The target is a DUF4176 domain-containing protein from Staphylococcaceae.

Target sequence: METIGSIIYLKEGSQKLMIINRGPIVEIENQKYMFDYSACKYPIGVVEDEIYYFNEENIDSVIFKGYSDQDEVRFQELFENMKQNLDSEIQRGEVTQQ

Starting nanobody binder, numbered sequentially along the chain: QVQLVESGGGVVQPGRSLRLSCAASGFTLSSYDMGWYRQAPGKQRELVASIYANVPLINYADSVKGRFTISRDNSKNTMYLQMNSLKPEDTAVYYCAKKSRRFSTEAGYWGQGTQVTVSS

Predicted starting complex, target first:
Amino acid sequence: METIGSIIYLKEGSQKLMIINRGPIVEIENQKYMFDYSACKYPIGVVEDEIYYFNEENIDSVIFKGYSDQDEVRFQELFENMKQNLDSEIQRGEVTQQ
Amino acid sequence: QVQLVESGGGVVQPGRSLRLSCAASGFTLSSYDMGWYRQAPGKQRELVASIYANVPLINYADSVKGRFTISRDNSKNTMYLQMNSLKPEDTAVYYCAKKSRRFSTEAGYWGQGTQVTVSS
């Protein structure tokens, strides 16, 4: 799992994105979804309606790995446990391609 | 300035395929949430498929899931709807649309539409 502050490209994107959250929950068309990440545009930062939401499998490359210490290690352990206890009304955000 | 021009409609037999195109001008298509809508005679317009600017999610109406595929080609500023295994109940005018706001089912602007008729 990538850390906050990591800079990445998405598989179908050319925009540098900086990871700002893990496990965001967002409502899209009256359905709640959880994604692995949210990100803003690098180097611009957070702008309303310009936040990207995606999963690990959507990442093409990691350009820069953000800061990581024991707090990050503990977070990732807790995050994995939280995913197992997800509310049934929350779906995993996934790309559905035919 | 903003224009959406649908094309690719026609009359086809059940079980056949059509590909609709939506050429956008006056804005960058990939910067907005977009959708395909349809309106059958005497019915309300319904959302068929959605594609989003900042999320790798694609949503389909249950009635078309598994048969229709929305996509876009950003280099051509064009969105597509591939319609396979067409049924008589798919008969409608199809509209591409720019959503009124992020993550909405509501269209803020759409084109003139293209007729799709599925009959034997």

All structures and changes in binding described here are computational predictions rather than experimental observations.

## Mutant R102V

After R102V in CDR3, the binder is predicted to hold the target more loosely than the starting design does. Binder Arg102 lies against target Asp49 and hydrogen bonds to its backbone, whereas the valine mutant has no reliably modelled binding mode. Valine is short and has no side-chain donor, so it probably cannot replace arginine at this acidic loop. The starting design remains the running best.

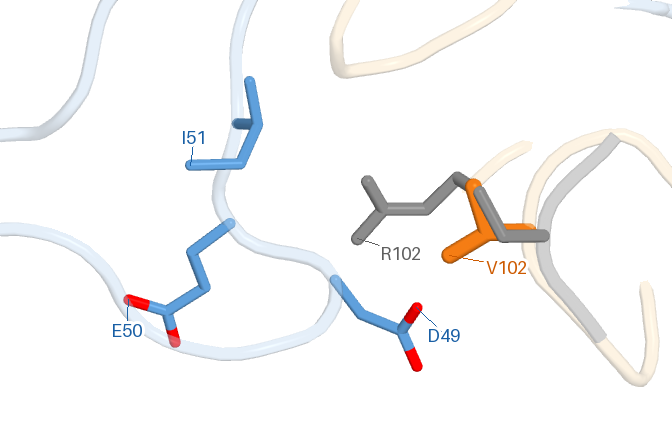
R102V, with the old side chain in gray, the new one in orange, and target Asp49, Glu50 and Ile51 in blue. Throughout, dashed lines are the polar contacts of just the one model drawn; the discussion ignores those that don't recur across predictions.

## Mutant S50H

Following S50H in CDR2, predicted binding is reduced. The small hydroxyl of binder Ser50 hydrogen bonds to target Glu29, and with histidine the complex cannot be modelled with confidence. Histidine can also donate a hydrogen bond, but its ring may be too bulky to do so from the same place. Ser50 is retained.

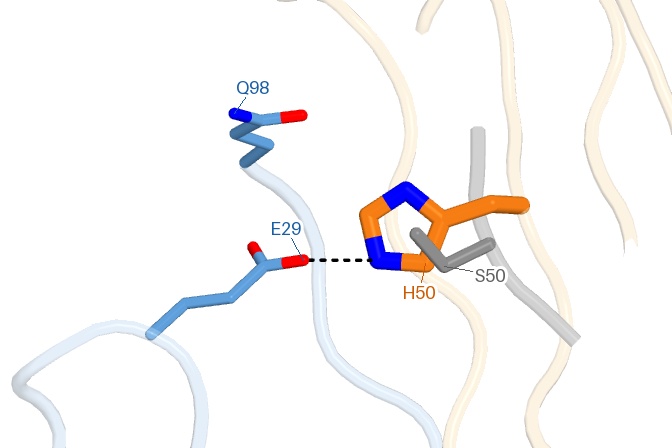
S50H, shown with target Glu29 and Gln98.

## Mutant F103D

Against the running best, F103D in CDR3 is expected to lose heavily on binding. Binder Phe103 covers a hydrophobic patch formed by the target strand residues Val26, Ile28 and Tyr53, while its backbone hydrogen bonds to that of target Glu29. The mutant's placement is uncertain, but aspartate would put a charge against nonpolar surface on an already acidic target, a plausible reason for the loss. Phe103 stays.

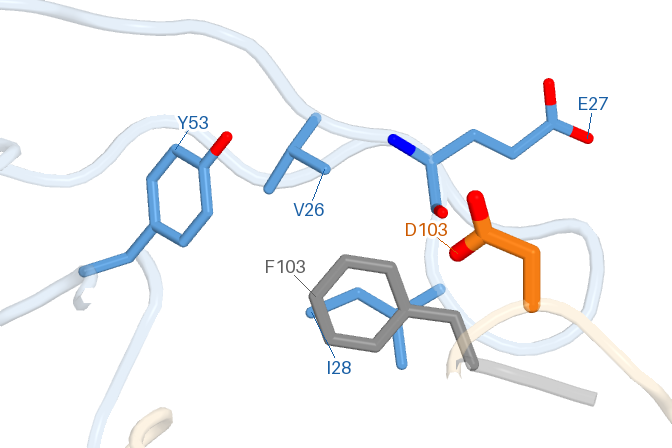
F103D laid onto the earlier design's pose, beside target Val26, Glu27, Ile28 and Tyr53.

## Mutant F103G

After F103G, the modelled binder holds the target more loosely than the running best does. Glycine removes the ring that meets target Val26, Ile28 and Tyr53, and no dependable arrangement of the complex emerges. Lost hydrophobic burial and a more flexible CDR3 could both contribute. The substitution is not carried forward.

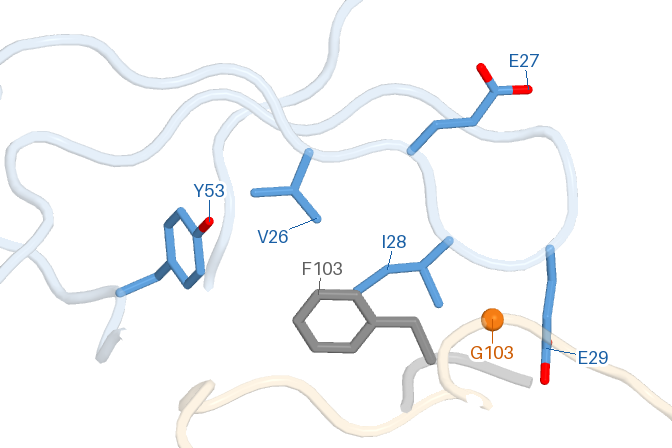
F103G, shown with target Val26, Ile28, Glu29 and Tyr53.

## Mutant N54I

Following N54I in CDR2, computed binding is reduced. Binder Asn54 hydrogen bonds to the backbone of target Asp49, rests against target Tyr52 and pairs its own backbone with that of target Tyr53. The mutant's contacts cannot be assigned reliably. Isoleucine lacks the polar amide, and its branching close to the main chain may hinder the backbone pairing. The running best is unchanged.

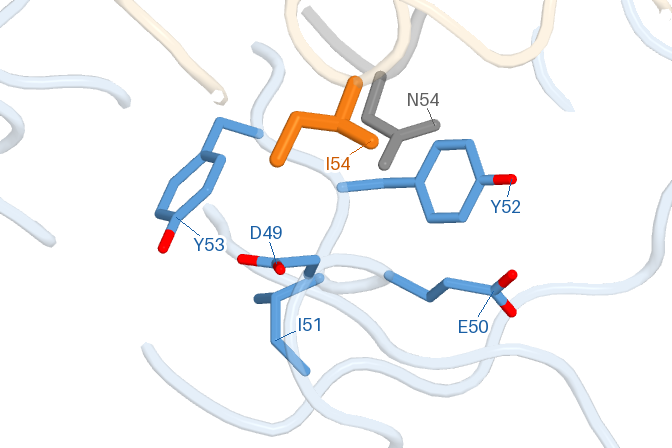
N54I, shown with the target segment from Asp49 to Tyr53.

## Mutant F103Y

Against the running best, F103Y likely ties on predicted binding. Binder Tyr103 preserves the contacts with target Val26 and Ile28 and the backbone hydrogen bond to Glu29, although it no longer meets target Tyr53. The shared six-membered aromatic ring appears to supply what matters, with no net benefit from the hydroxyl. Phe103 is kept.

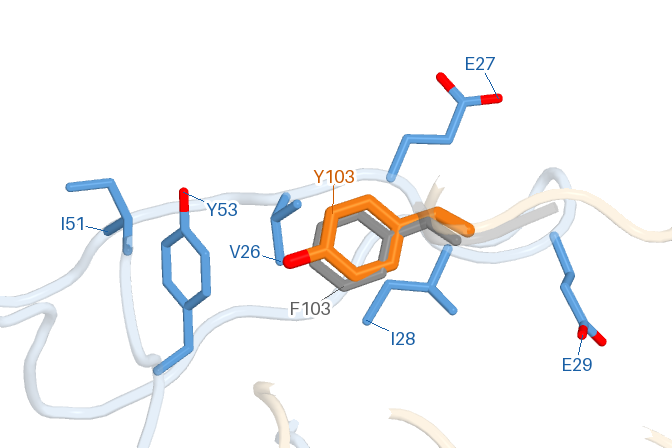
F103Y, shown with target Val26, Ile28, Glu29 and Tyr53.

## Mutant L57M

After L57M in CDR2, the binder is predicted to hold the target more tightly than the running best does. Binder Leu57 sits against target Ile28 and Tyr33, and methionine keeps these contacts while also reaching target Glu94. Its longer, unbranched side chain may adapt more closely to this surface without giving up hydrophobic character. The L57M mutant becomes the running best.

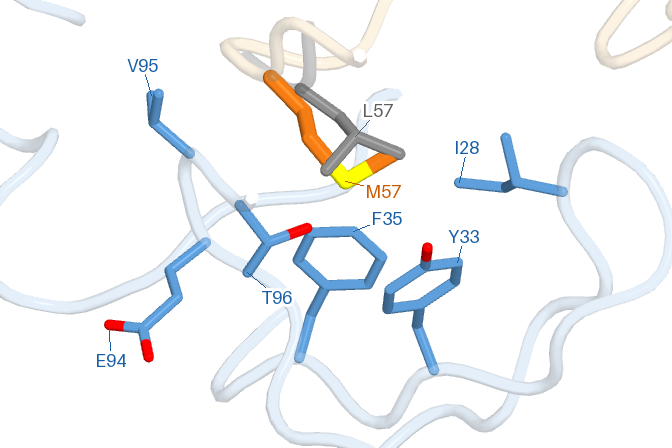
L57M, shown with target Ile28, Tyr33, Phe35 and Glu94.

## Mutant N54Y

Following N54Y, predicted binding is enhanced. Binder Tyr54 gives up asparagine's hydrogen bond to the target Asp49 backbone and instead lies across target Asp49, Glu50 and Tyr52, with the backbone pairing to Tyr53 intact. Elsewhere, binder Pro56 gains contact with target Val95, and binder Arg102 gains a hydrogen bond to the backbone of target Ile51.

Given the result with isoleucine, the benefit probably comes from the reach and flat face of the ring rather than from hydrophobicity alone. N54Y joins L57M in the running best.

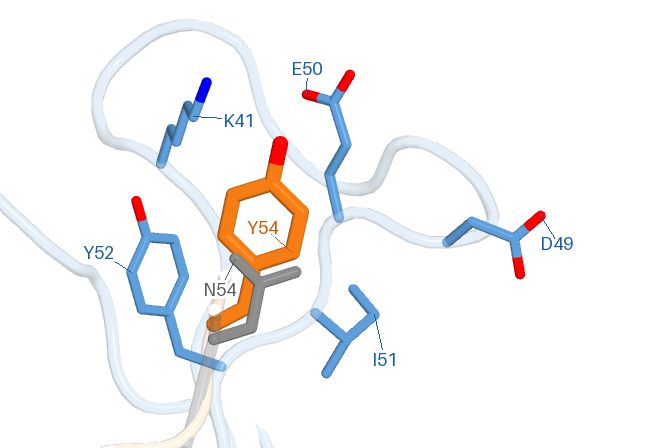
N54Y, shown with target Lys41, Asp49, Glu50 and Tyr52.

## Mutant V55Y

Against the running best, V55Y in CDR2 is expected to lose on binding by a wide margin. Binder Val55 nestles against target Phe35 and Tyr53, while the tyrosine mutant cannot be placed on the target with any certainty. A site that suits compact valine may have no room for a ring, and crowding here could disturb the backbone hydrogen bonds on either side. Val55 is retained.

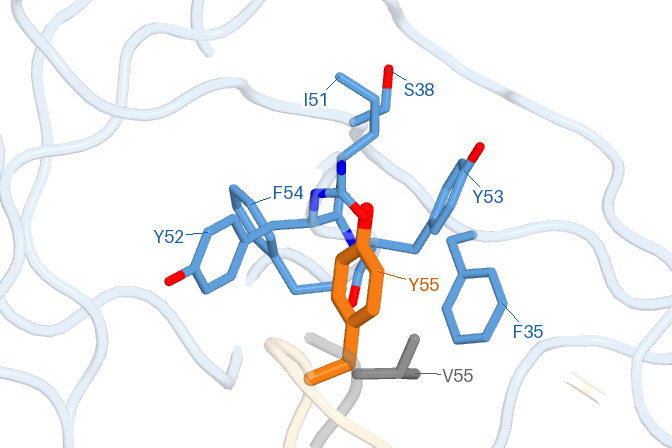
V55Y laid onto the earlier design's pose, beside target Phe35, Ser38, Tyr53 and Phe54.

## Mutant R102F

After R102F, the modelled binder holds the target far more loosely than the running best does. Binder Arg102 hydrogen bonds to the backbones of target Asp49 and Ile51 and leans on Asp49 and Tyr53. Phenylalanine keeps only the packing against Asp49. Binder Pro56 also loses target Val95, although binder Val55 gains target Ile28. Together with R102V, this suggests that the target's backbone carbonyls call for a long hydrogen bond donor. Arg102 stays.

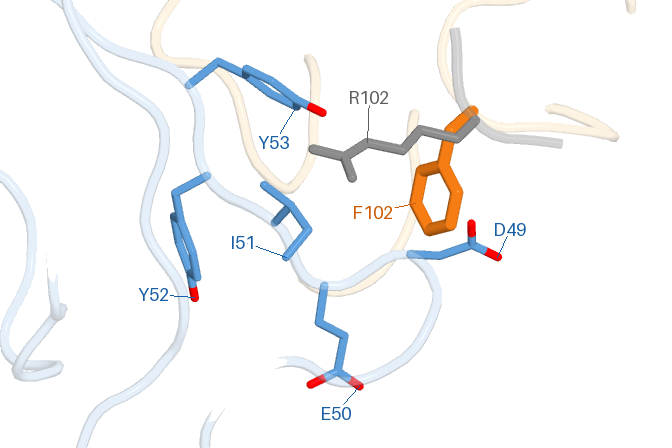
R102F, shown with target Asp49, Ile51 and Tyr53.

## Mutant F103H

Following F103H, computed binding is sharply reduced. Whereas binder Phe103 rests on target Val26, Ile28 and Tyr53, the histidine mutant yields no trustworthy bound structure. Histidine is aromatic, but its ring is smaller and more polar than that of phenylalanine or tyrosine, and presumably matches the hydrophobic patch poorly. The running best is unchanged.

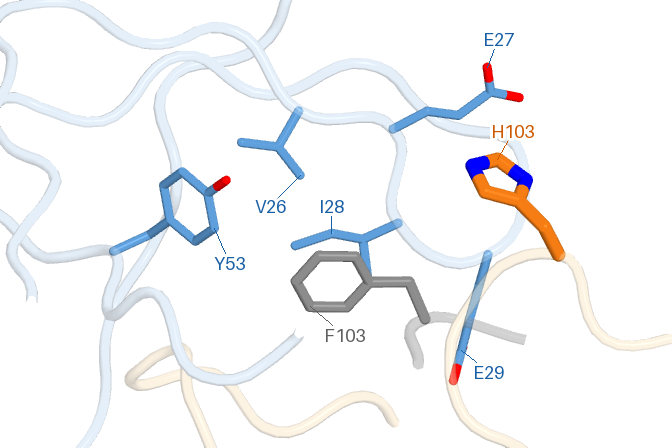
F103H laid onto the earlier design's pose, beside target Val26, Ile28, Glu29 and Tyr53.

## Mutant Y52F

Against the running best, Y52F in CDR2 likely wins on predicted binding. Binder Tyr52 lies against target Ile28 and Glu29 and hydrogen bonds to the latter. Phenylalanine keeps the packing and loses that bond, while binder Asn59 forms a new one to Glu29.

The hydroxyl may be dispensable because the carboxylate finds another partner, leaving a less polar ring beside target Ile28. Y52F is carried forward with N54Y and L57M.

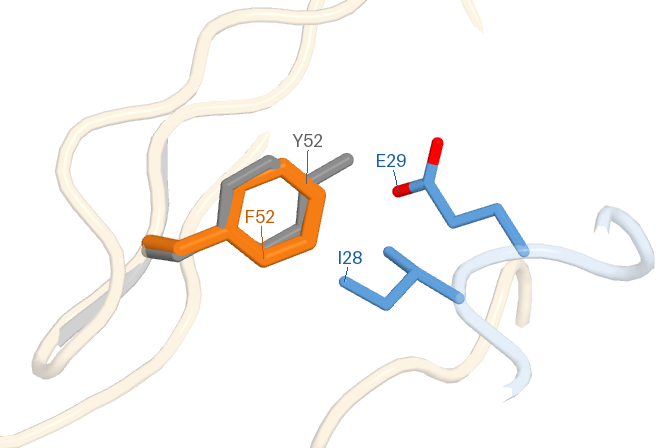
Y52F, shown with target Ile28 and Glu29.

## Mutant F103I

After F103I, the binder is predicted to hold the target much more loosely than the running best does. The mutant's position is too uncertain to show what replaces the ring's contacts with target Val26, Ile28 and Tyr53. Since isoleucine is also hydrophobic, shape is the likelier problem, as a branched side chain cannot present the same flat face. Phe103 is kept.

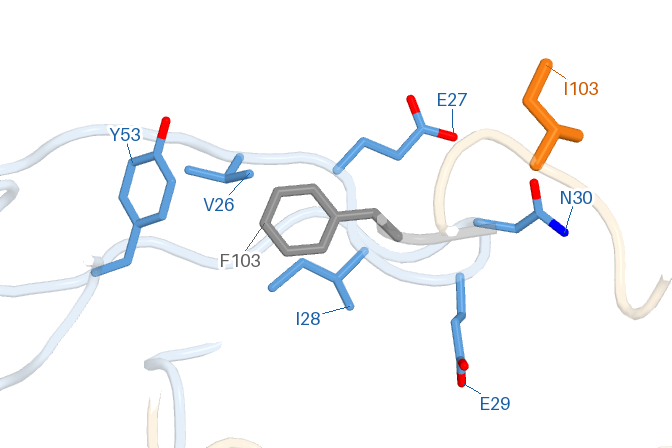
F103I laid onto the earlier design's pose, beside target Val26, Ile28, Glu29 and Tyr53.

## Mutant F52H

Following F52H, predicted binding is greatly reduced. Binder Phe52 contacts both Ile28 and Glu29 of the target, but histidine meets only Ile28. Binder Asn59 now touches Glu29 without hydrogen bonding to it. The larger ring of phenylalanine or tyrosine thus seems to support the interactions around this glutamate in a way that imidazole does not. Phe52 remains in the running best.

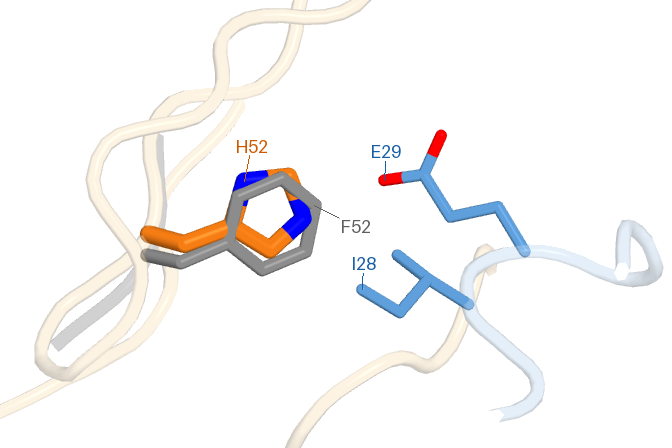
F52H, shown with target Ile28 and Glu29.

## Mutant Y54G

Against the running best, Y54G is expected to lose on binding. Glycine maintains the backbone hydrogen bond to target Tyr53 but gives up the ring's contacts with target Asp49, Glu50 and Tyr52. This supports the inference that the side chain of binder Tyr54 contributes in its own right, although added flexibility may also count against glycine. Tyr54 is retained.

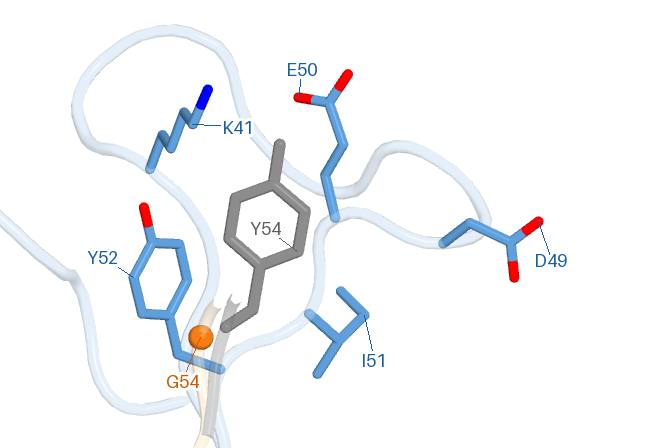
Y54G, shown with target Lys41, Asp49, Glu50 and Tyr52.

## Mutant P56H

After P56H in CDR2, the modelled binder holds the target more loosely than the running best does. Like proline, histidine contacts target Phe54, Asn58 and Val95. It adds a hydrogen bond to Asn58, its backbone partner changes from target Thr96 to Tyr53, and binder Val55 gains contact with target Ile28. These contacts do not readily explain the loss, though proline's rigidity may help to hold CDR2 in shape. Pro56 stays.

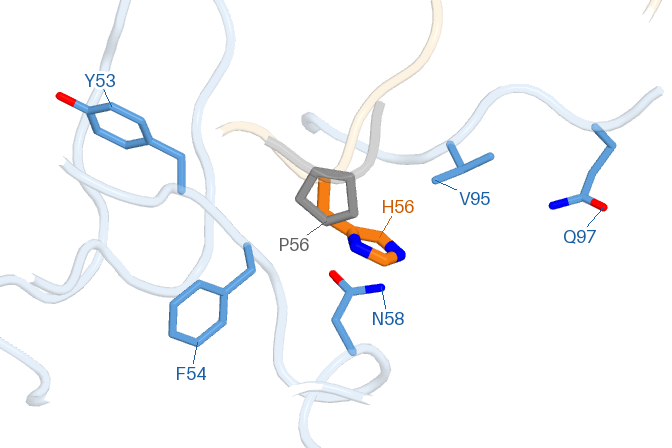
P56H, shown with target Tyr53, Phe54, Asn58 and Val95.

## Mutant F103V

Following F103V, computed binding is strongly reduced. The mutant has no well-defined placement, and valine is probably too short to span target Val26, Ile28 and Tyr53 as phenylalanine does. Size alone does not explain why glycine incurred a milder penalty, although that comparison involves an earlier running best. The substitution is not carried forward.

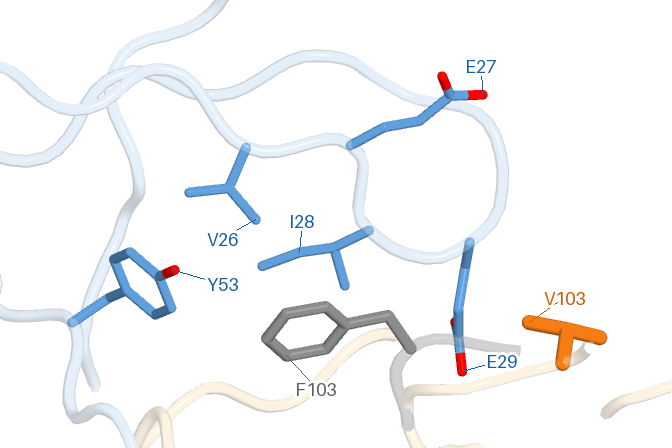
F103V laid onto the earlier design's pose, beside target Val26, Ile28, Glu29 and Tyr53.

## Mutant T105D

Against the running best, T105D in CDR3 likely loses heavily on predicted binding. Binder Thr105 sits against target Glu29, and with aspartate the bound arrangement becomes uncertain. A new carboxylate here would be expected to repel Glu29 and might compete for binder Lys99, which forms a salt bridge with that glutamate. Thr105 is retained.

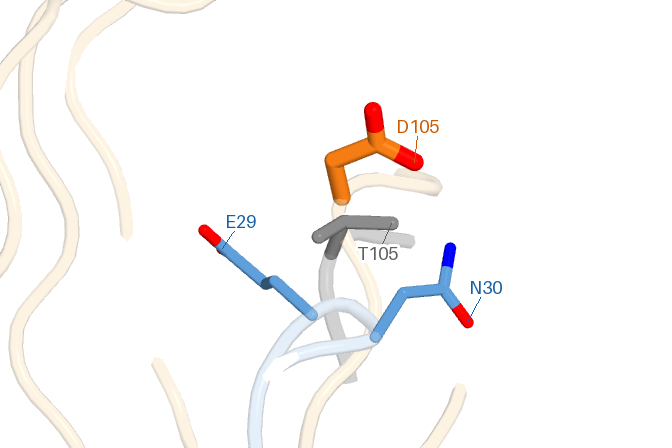
T105D, shown with target Glu29 and Asn30.

## The resulting design and its interface

The best design of the series combines Y52F, N54Y and L57M, all in CDR2. It is predicted to bind far better than the starting design, and its interface is modelled with moderate confidence.

Final sequence: QVQLVESGGGVVQPGRSLRLSCAASGFTLSSYDMGWYRQAPGKQRELVASIFAYVPMINYADSVKGRFTISRDNSKNTMYLQMNSLKPEDTAVYYCAKKSRRFSTEAGYWGQGTQVTVSS

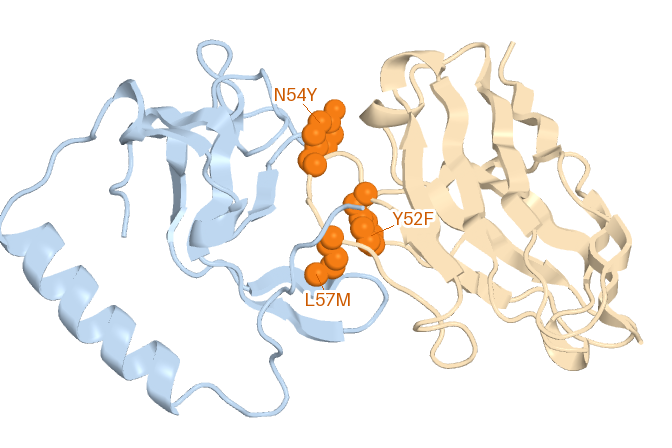
The whole final complex, with the target in pale blue, the binder in pale orange, and the side chains introduced by Y52F, N54Y and L57M as orange spheres.

The predictions favor a binder that covers the target's hydrophobic strand residues with closely matched shapes. Binder position 103 needs phenylalanine or tyrosine over target Val26 and Ile28. Compact Val55 suits the site at target Phe35 and Tyr53, while flexible Met57 lies across target Ile28, Tyr33 and Phe35 in the final model. Between them, Pro56 meets target Phe54, Asn58 and Val95.

The target's acidic loops account for most of the remaining interface. Target Glu29 receives hydrogen bonds from binder Ser50 and Asn59 and a salt bridge from Lys99, although the roles of the latter two rest on modelled contacts alone. Beside it, phenylalanine is preferred at binder position 52 and neutral threonine at 105. Around target Asp49, the predictions favor a broad tyrosine ring at binder position 54 and an arginine at 102 that can donate hydrogen bonds to the target backbone.

In the binder, the predictions argue against negative charge at 103 or 105, added bulk at 50 or 55, nonpolar replacements for Arg102, histidine at 52, 56 or 103, and glycine or branched aliphatic side chains at 54 or 103.